# A helical minibinder on the strands of a CYTH domain

The surface covered by the binder is a stretch of β-strands and adjoining loops on a CYTH domain-containing protein from Actinomycetota. The binder, 74 residues long, lays two helices and their connecting loop across it.

Target sequence: MERERRFLLAGPPARSRVTVARVITDRYLVGTRLRLRRADFPGGGCELKLTQKVPVPRPGGVQGLVTSTYLSPAEYELLASLPAAVVCKTRLSVPPLGVDVFEGLLQGLVLAEAEFATEEEALSFVPPAGCVAEVTYDVASPEGVSSRPLARKCSGG

Starting binder: MSRSKLKRKIRRYRRAFKRFKKEFRKRIENDDEDPDEAEILLIAFGRLIRKLEKQLRKSGGGEDDDDDEEEEER

The predicted pose of the binder on its target:
Amino acid sequence: MERERRFLLAGPPARSRVTVARVITDRYLVGTRLRLRRADFPGGGCELKLTQKVPVPRPGGVQGLVTSTYLSPAEYELLASLPAAVVCKTRLSVPPLGVDVFEGLLQGLVLAEAEFATEEEALSFVPPAGCVAEVTYDVASPEGVSSRPLARKCSGG
Amino acid sequence: MSRSKLKRKIRRYRRAFKRFKKEFRKRIENDDEDPDEAEILLIAFGRLIRKLEKQLRKSGGGEDDDDDEEEEER
């Protein structure tokens, strides 16, 4: 499975380093595990998606069955009328990073993500310049209600 | 940034953090084996607030802690 590392940044990346940008509106539908996403591209394209993550109670694995389906505009409009917690962000591609610059309630938050094909690549990756902290969450902790902020370091560290 | 600006930013972020946490609880509260994206965002925002609070303490003229030496190159 893919490995991800997440880094809190002090601010948005320099514009000259950005290769792709998109504006993302995520609606987390109340009472469900559904995320309704609209992504707007500078060239005028738009992507509409519904995603569900179903947790799988298993230790040690990257878990959750993830199902996504693309939506027509009419389907999106219908679902967008449902009660939801809304998150808005601009996602900037700064290879090998995806950088989310949040708006609204989360304004001020800037998160960089990197995905790795192998554990070796993930472990050897040097955090980006301007990283304030690494924010990686351990999926194996069922008690992760903000009282357990971060997974412990690898024992080899 | 000035201390007064930093203090105002921290207060605003703490208020936003509380509101976001309350809003997201309406989604699903009872079954969360896999960390939801919102839980990850809450952790990240909490870390941002803590970093700014640490910065405020350092700008108050106290001697530096050796907290930024956690990442050894060796």

All structures and effects here come from computational prediction, and real binding may differ. Each variant is made from the incumbent, the best design so far, and its swaps are kept only if it scores higher. Swapped residues are the binder's, and the partners they touch are the target's.

## The connecting loop and its flanks

The first variant pairs D31K with E39D. Loop residue Asp31 forms a salt bridge with the target's Arg33, while Glu39 in helix 2 has no steady partner. The predicted effect is neutral. Neither new residue makes a lasting contact, but the pose shifts and binder Leu41 reaches Val87, perhaps offsetting the lost bridge.

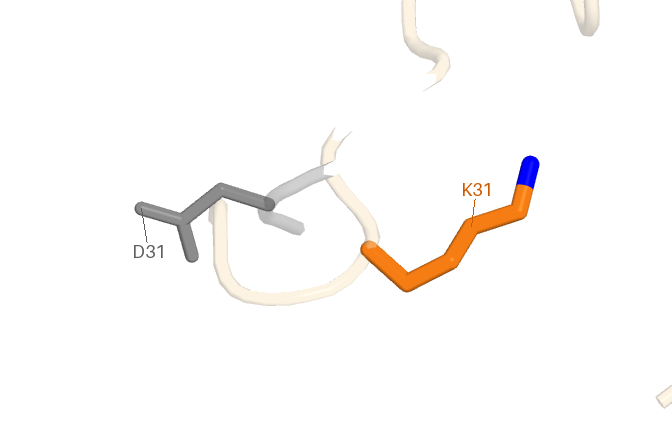
D31K with the old binder laid onto the new pose, the old side chain gray and the new orange; target residues, blue in close-ups, are too distant to appear. These views use one predicted model apiece and draw its polar contacts as dashes; the text goes by what most predictions agree on, which may be fewer bonds.

R19Q, R27A and L48H come next. Arg19 grazes Leu105, Arg27 lies against Tyr28 and Arg33 and hydrogen-bonds to the target backbone, and Leu48 rests on Leu109. The variant scores below the incumbent and has no reliable pose. Losing arginine's reach or placing polar histidine against leucine could each be responsible.

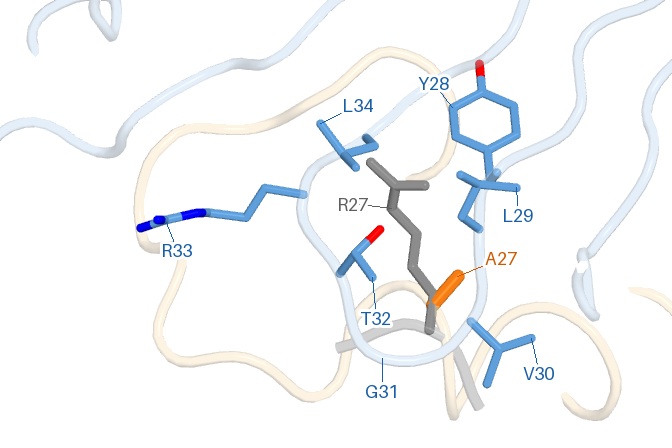
R27A beside target residues Tyr28 through Leu34.

D31L removes the bridge to Arg33, while D34Q replaces an aspartate that brushes Gln63 and Val139. Together they are predicted to diminish binding. The placement is uncertain, and since Lys31 also lacks the bridge, its loss alone is an unlikely explanation.

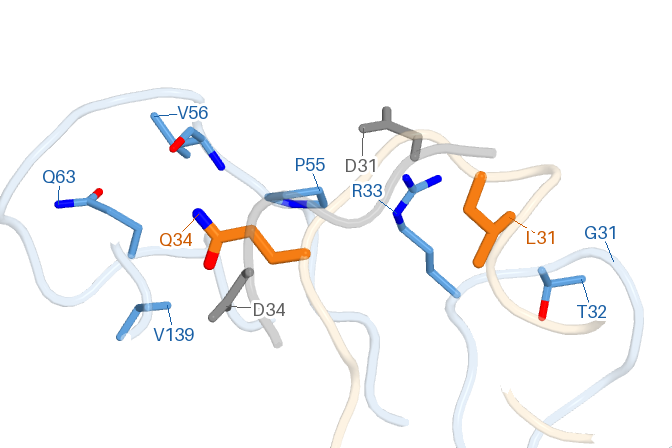
D34Q and D31L laid onto the earlier pose, near target Arg33, Gln63 and Val139.

## The helical faces

F20Y, E37M and R47K alter both helices. Phe20 sits on Val87 and Leu106, Glu37 hydrogen-bonds to Tyr28 and pairs with Arg35, and Arg47 leans on Ala133. This variant is expected to be a weaker binder. No dependable pose emerges; a hydroxyl on a nonpolar patch and the loss of an acid beside Arg35 are both plausible costs.

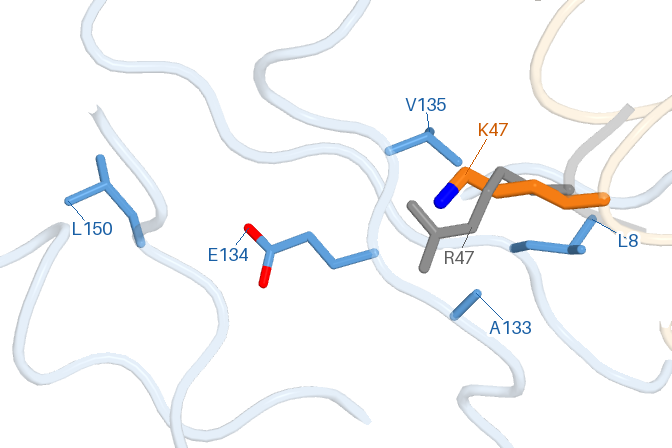
R47K near target Leu8, Ala133 and Val135.

D34F and I40F put aromatic rings in place of the lightly engaged Asp34 and of Ile40, which contacts Arg6. The predicted effect is positive, and the variant becomes the incumbent. In a shifted pose, Phe40 spans Arg6 and Val135, Phe34 has no steady partner, and binder Leu41 gains Val87. Broader nonpolar contact may help, though neither swap is tested alone.

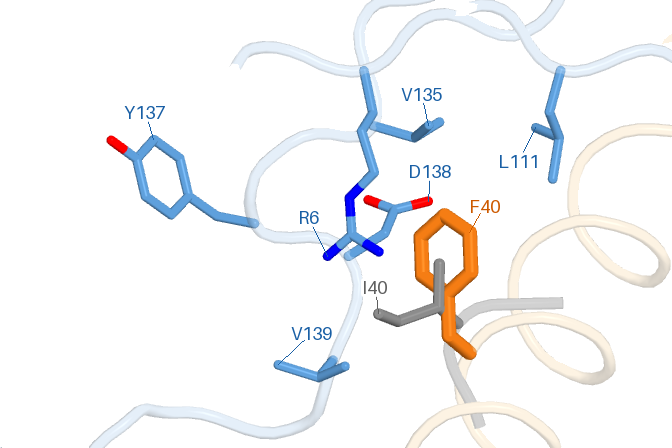
I40F near target Arg6 and Val135.

The next variant combines N30Q, F40I and K54R. Of the old residues, only Phe40 has steady partners, Arg6 and Val135. It scores level with the incumbent. Ile40 now meets Tyr137, Gln30 skims Arg33 and binder Phe34 reaches Gly64, so a ring at position 40 seems dispensable in this setting.

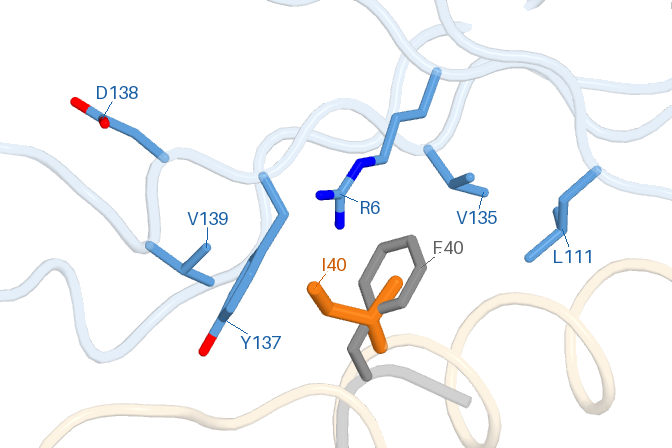
F40I among target Arg6, Val135 and Tyr137.

Y13I, R19K and F24I all fall in helix 1, where Tyr13 touches Gly108, Arg19 touches Leu105, and Phe24 covers Tyr28 and Ala85. Predicted binding is greatly diminished. The binder cannot be placed with confidence, possibly because β-branched isoleucines cannot reproduce the flat surfaces of the rings.

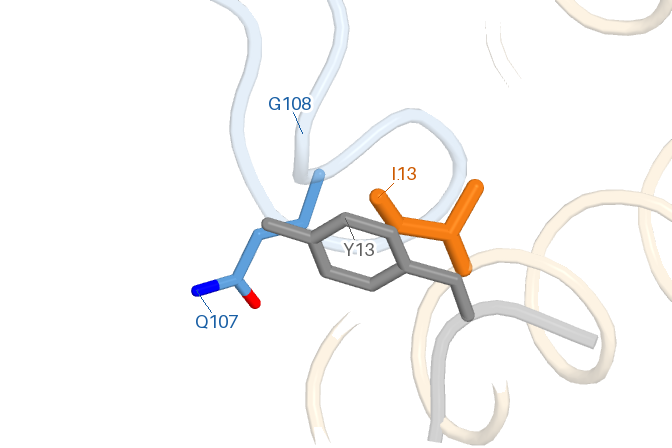
Y13I beside target Gln107 and Gly108.

D31G, E37G and F45A each remove most or all of a side chain. Asp31 is by now unpaired, Glu37 lies on Tyr28, and Phe45 covers Leu106 and Leu109. The variant scores below the incumbent. Gly31 remains free, while Gly37 and Ala45 hardly reach the target. Thinner packing is a likely cost, and glycine may also loosen helix 2.

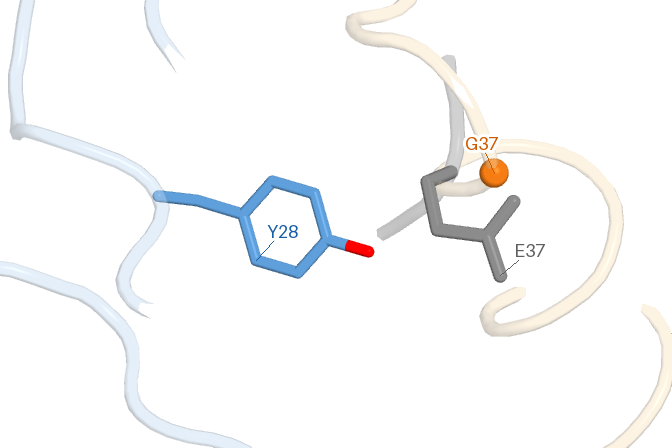
E37G beside target Tyr28.

R12K and D36E both preserve charge. Arg12 only brushes Gln107, and Asp36 has no regular contact. The predicted effect is strongly negative, with no trustworthy pose. These sparse contacts do not explain the result.

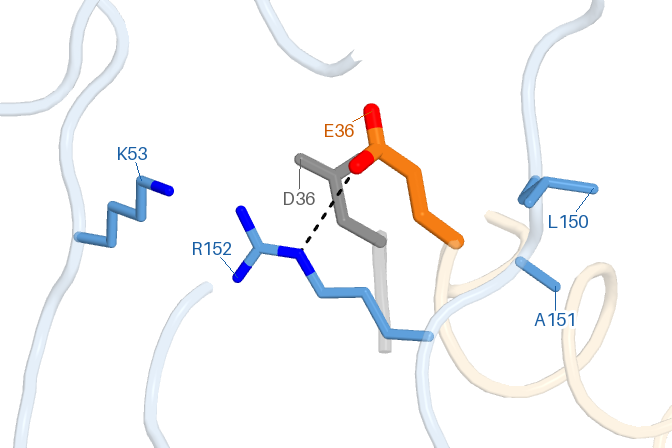
D36E near target Lys53, Leu150 and Arg152.

In the variant with F24Y, R27A and F40I, the old residues touch Tyr28 and Ala85 (Phe24), Val30 (Arg27), and Arg6 and Val135 (Phe40). It is expected to be a much weaker binder, and its position is unresolved. Because Ile40 is tolerated earlier, suspicion falls mainly on the added hydroxyl and the truncated arginine.

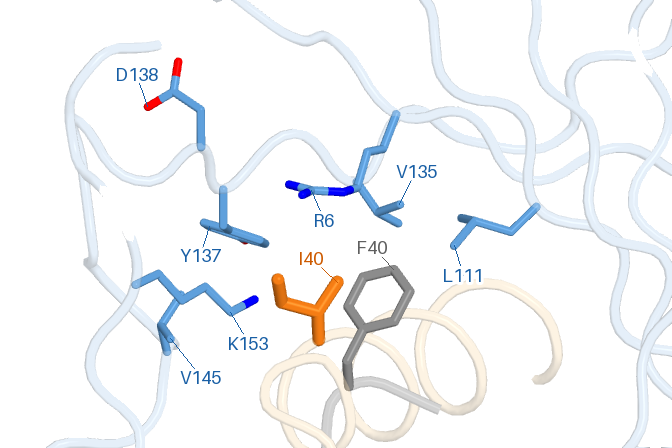
F40I near target Arg6, Leu111 and Val135.

E37D shortens the acid lying on Tyr28, and E39F replaces a glutamate that grazes Ala140. The pair is predicted to diminish binding. Yet Asp37 keeps Tyr28 and gains salt bridges to Arg35 and Lys53, while Phe39 reaches Leu150. The contacts leave the loss unexplained, and show that extra bridges do not guarantee a better design.

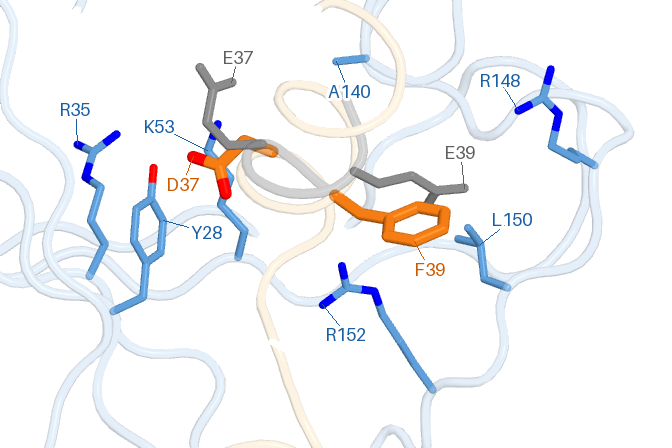
E37D and E39F with target Tyr28, Arg35, Lys53 and Leu150.

R27T and L48S introduce small polar residues where Arg27 meets Val30 and Leu48 lightly touches Leu8, Gly108 and Leu109. The variant scores far below the incumbent. Although no reliable pose is available, threonine presumably lacks arginine's reach, and serine would cover the leucines poorly.

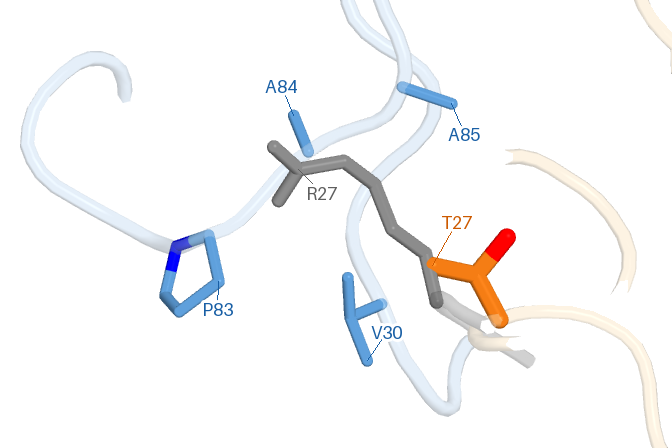
R27T laid onto the earlier pose, near target Val30 and Ala85.

## The leucine patch and the rim around Asp138

R19H, F45L and R47K change Arg19 on Leu105, Phe45 on Leu106 and Leu109, and Arg47, which touches Val135 and pairs with Asp138. The combination is predicted to boost binding greatly and becomes the incumbent. His19 barely reaches Ala85, Leu45 retains Leu106, and Lys47 keeps its predecessor's partners while adding Ala133. As the pose shifts, binder Arg12 and Tyr13 gain backbone hydrogen bonds to Leu105 and Gln107, respectively. Leucine may permit this reseating while keeping packing that alanine loses, but no single swap can be credited.

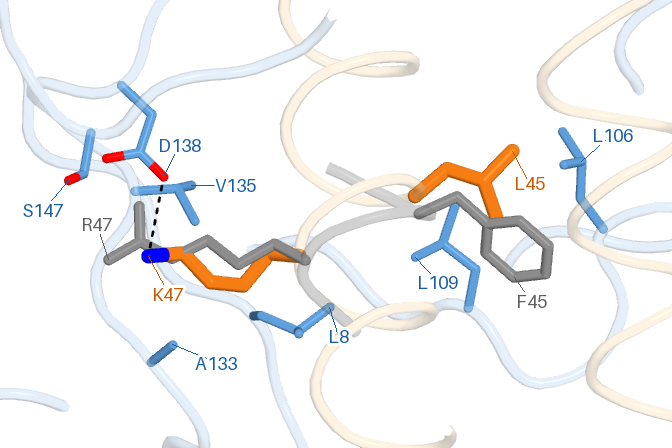
R47K and F45L with target Leu106, Ala133, Val135 and Asp138.

N30L, L41K and K47F follow. Asn30 skims Arg33 and Pro55, Leu41 nestles against Val87, Phe102 and Leu106, and Lys47 bridges to Asp138. A much weaker binder is expected. Leu30 stays marginal, and Phe47 trades the bridge for packing on Leu8, Ala133 and Ala151. Lys41 hydrogen-bonds to Tyr28 but brings a positive charge onto nonpolar surface near the target's Lys89, probably an expensive exchange.

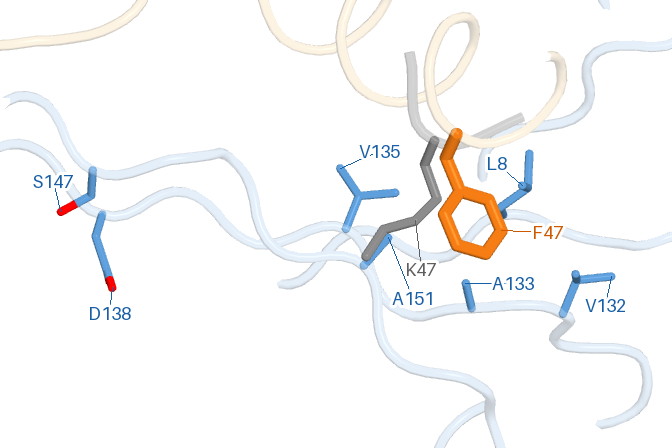
K47F near target Leu8, Ala133, Asp138 and Ala151.

A16M, D36S and E39M replace Ala16, which grazes Leu105 and Leu106; Asp36, now against Lys53; and Glu39, just reaching Ala140. Predicted binding is essentially unchanged. Met16 settles on both leucines and Met39 on Tyr137, while Ser36 loosens from Lys53. The gains may be cancelled as binder Phe17 leaves Val145 and Lys21 leaves Pro142.

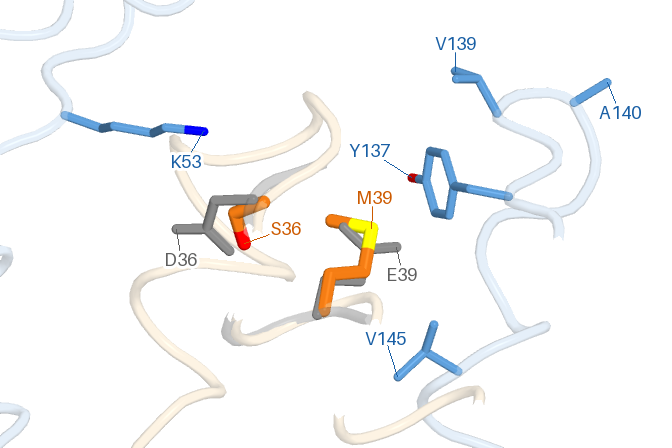
E39M and D36S near target Lys53, Tyr137 and Ala140.

## The margins of the interface

R27A returns alongside E29R and D31N. Arg27 lies along Tyr28 and Arg33 and hydrogen-bonds to the Leu34 backbone, whereas Glu29 and Asp31 merely brush Pro142 and Val62, respectively. The predicted effect is negative. Ala27 scarcely reaches Gly31 and Thr32, Arg29 has no steady partner, and Asn31 grazes Arg33. Losing the arginine's anchorage is the likeliest cause, consistent with every variant that replaces it.

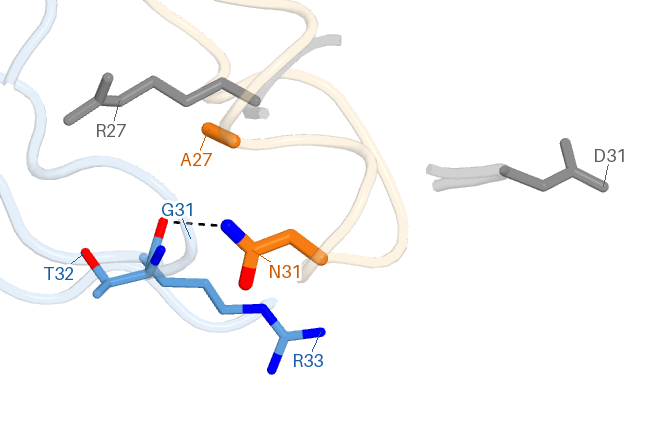
R27A and D31N near target Gly31, Thr32 and Arg33, with the old binder laid onto the new pose.

E39Y changes the glutamate near Ala140, and I43L alters an isoleucine enclosed by Val135, Asp138, Val139, Ala140 and Val145. The variant scores about the same as the incumbent. Tyr39 brushes Ser146 and Leu43 keeps only Val135, but binder Phe34 gains Lys53 and Gly64, which may compensate.

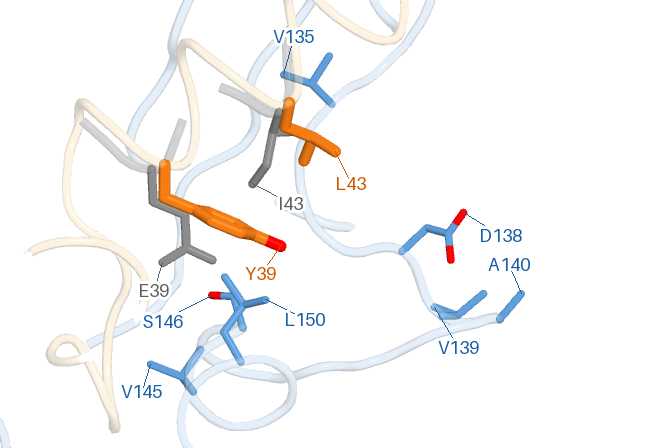
I43L and E39Y near target Val135, Ala140, Val145 and Ser146.

A38F and K51Y add rings where Ala38 meets Tyr28 and Lys51 meets Val132. The pair is predicted to diminish binding sharply. Both keep their partners and Phe38 adds Ala85, but binder Phe20 loses Ala85 and Val86, and Lys21 loses its hydrogen bond to Pro142. The bulk at position 38 may push helix 1 aside.

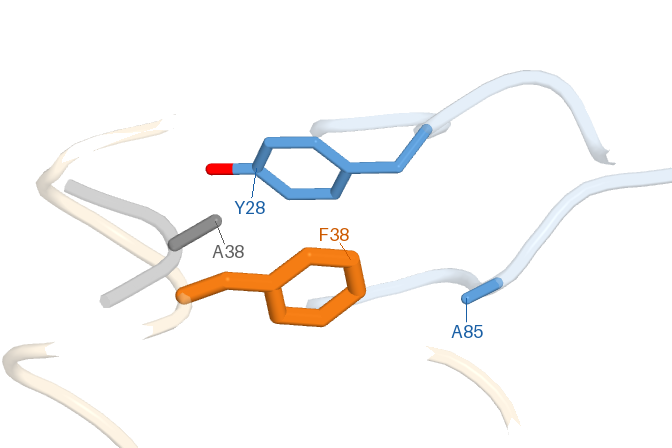
A38F against target Tyr28 and Ala85.

## The assembled interface

The best design carries R19H, D34F, I40F, F45L and R47K. It scores far above the starting binder, and its interface is predicted with confidence.

Final binder: MSRSKLKRKIRRYRRAFKHFKKEFRKRIENDDEFPDEAEFLLIALGKLIRKLEKQLRKSGGGEDDDDDEEEEER

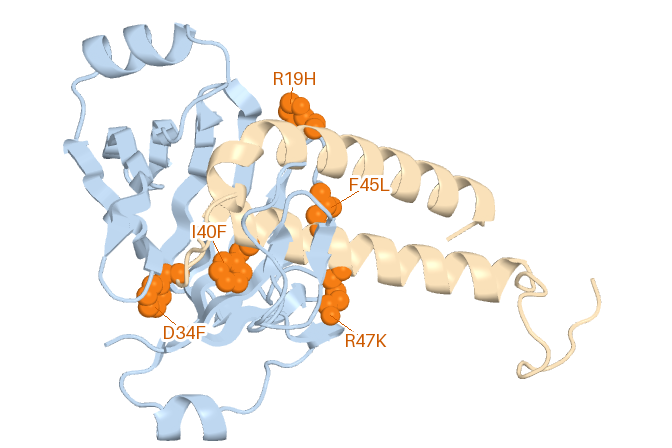
The final complex, with the target pale blue, the binder pale orange and side chains that differ from the start as orange spheres.

Since swaps always come in groups, preferences at single positions remain inferences. The predictions favor a nonpolar core, with binder Phe20 and Leu41 over the target's Val87 and Leu106, Leu45 on Leu106, and Leu48 on Leu8 and Leu109. They favor aromatic Tyr13 by the target's Gln107 and Phe24 on Tyr28, with small Ala38 also facing that tyrosine. Binder positions 40 and 43 accept more than one hydrophobic shape.

Around this core, the favored binder offers Arg12 and Arg27 to the target's backbone, Glu37 to the basic cluster of Arg35, Arg37, Lys89 and Arg91, and Lys47 to Asp138. Binder position 39 appears comparatively permissive. The predictions argue against charge at binder position 41, bulk at 38, polar residues at 48, and shortened side chains at 27 and 37.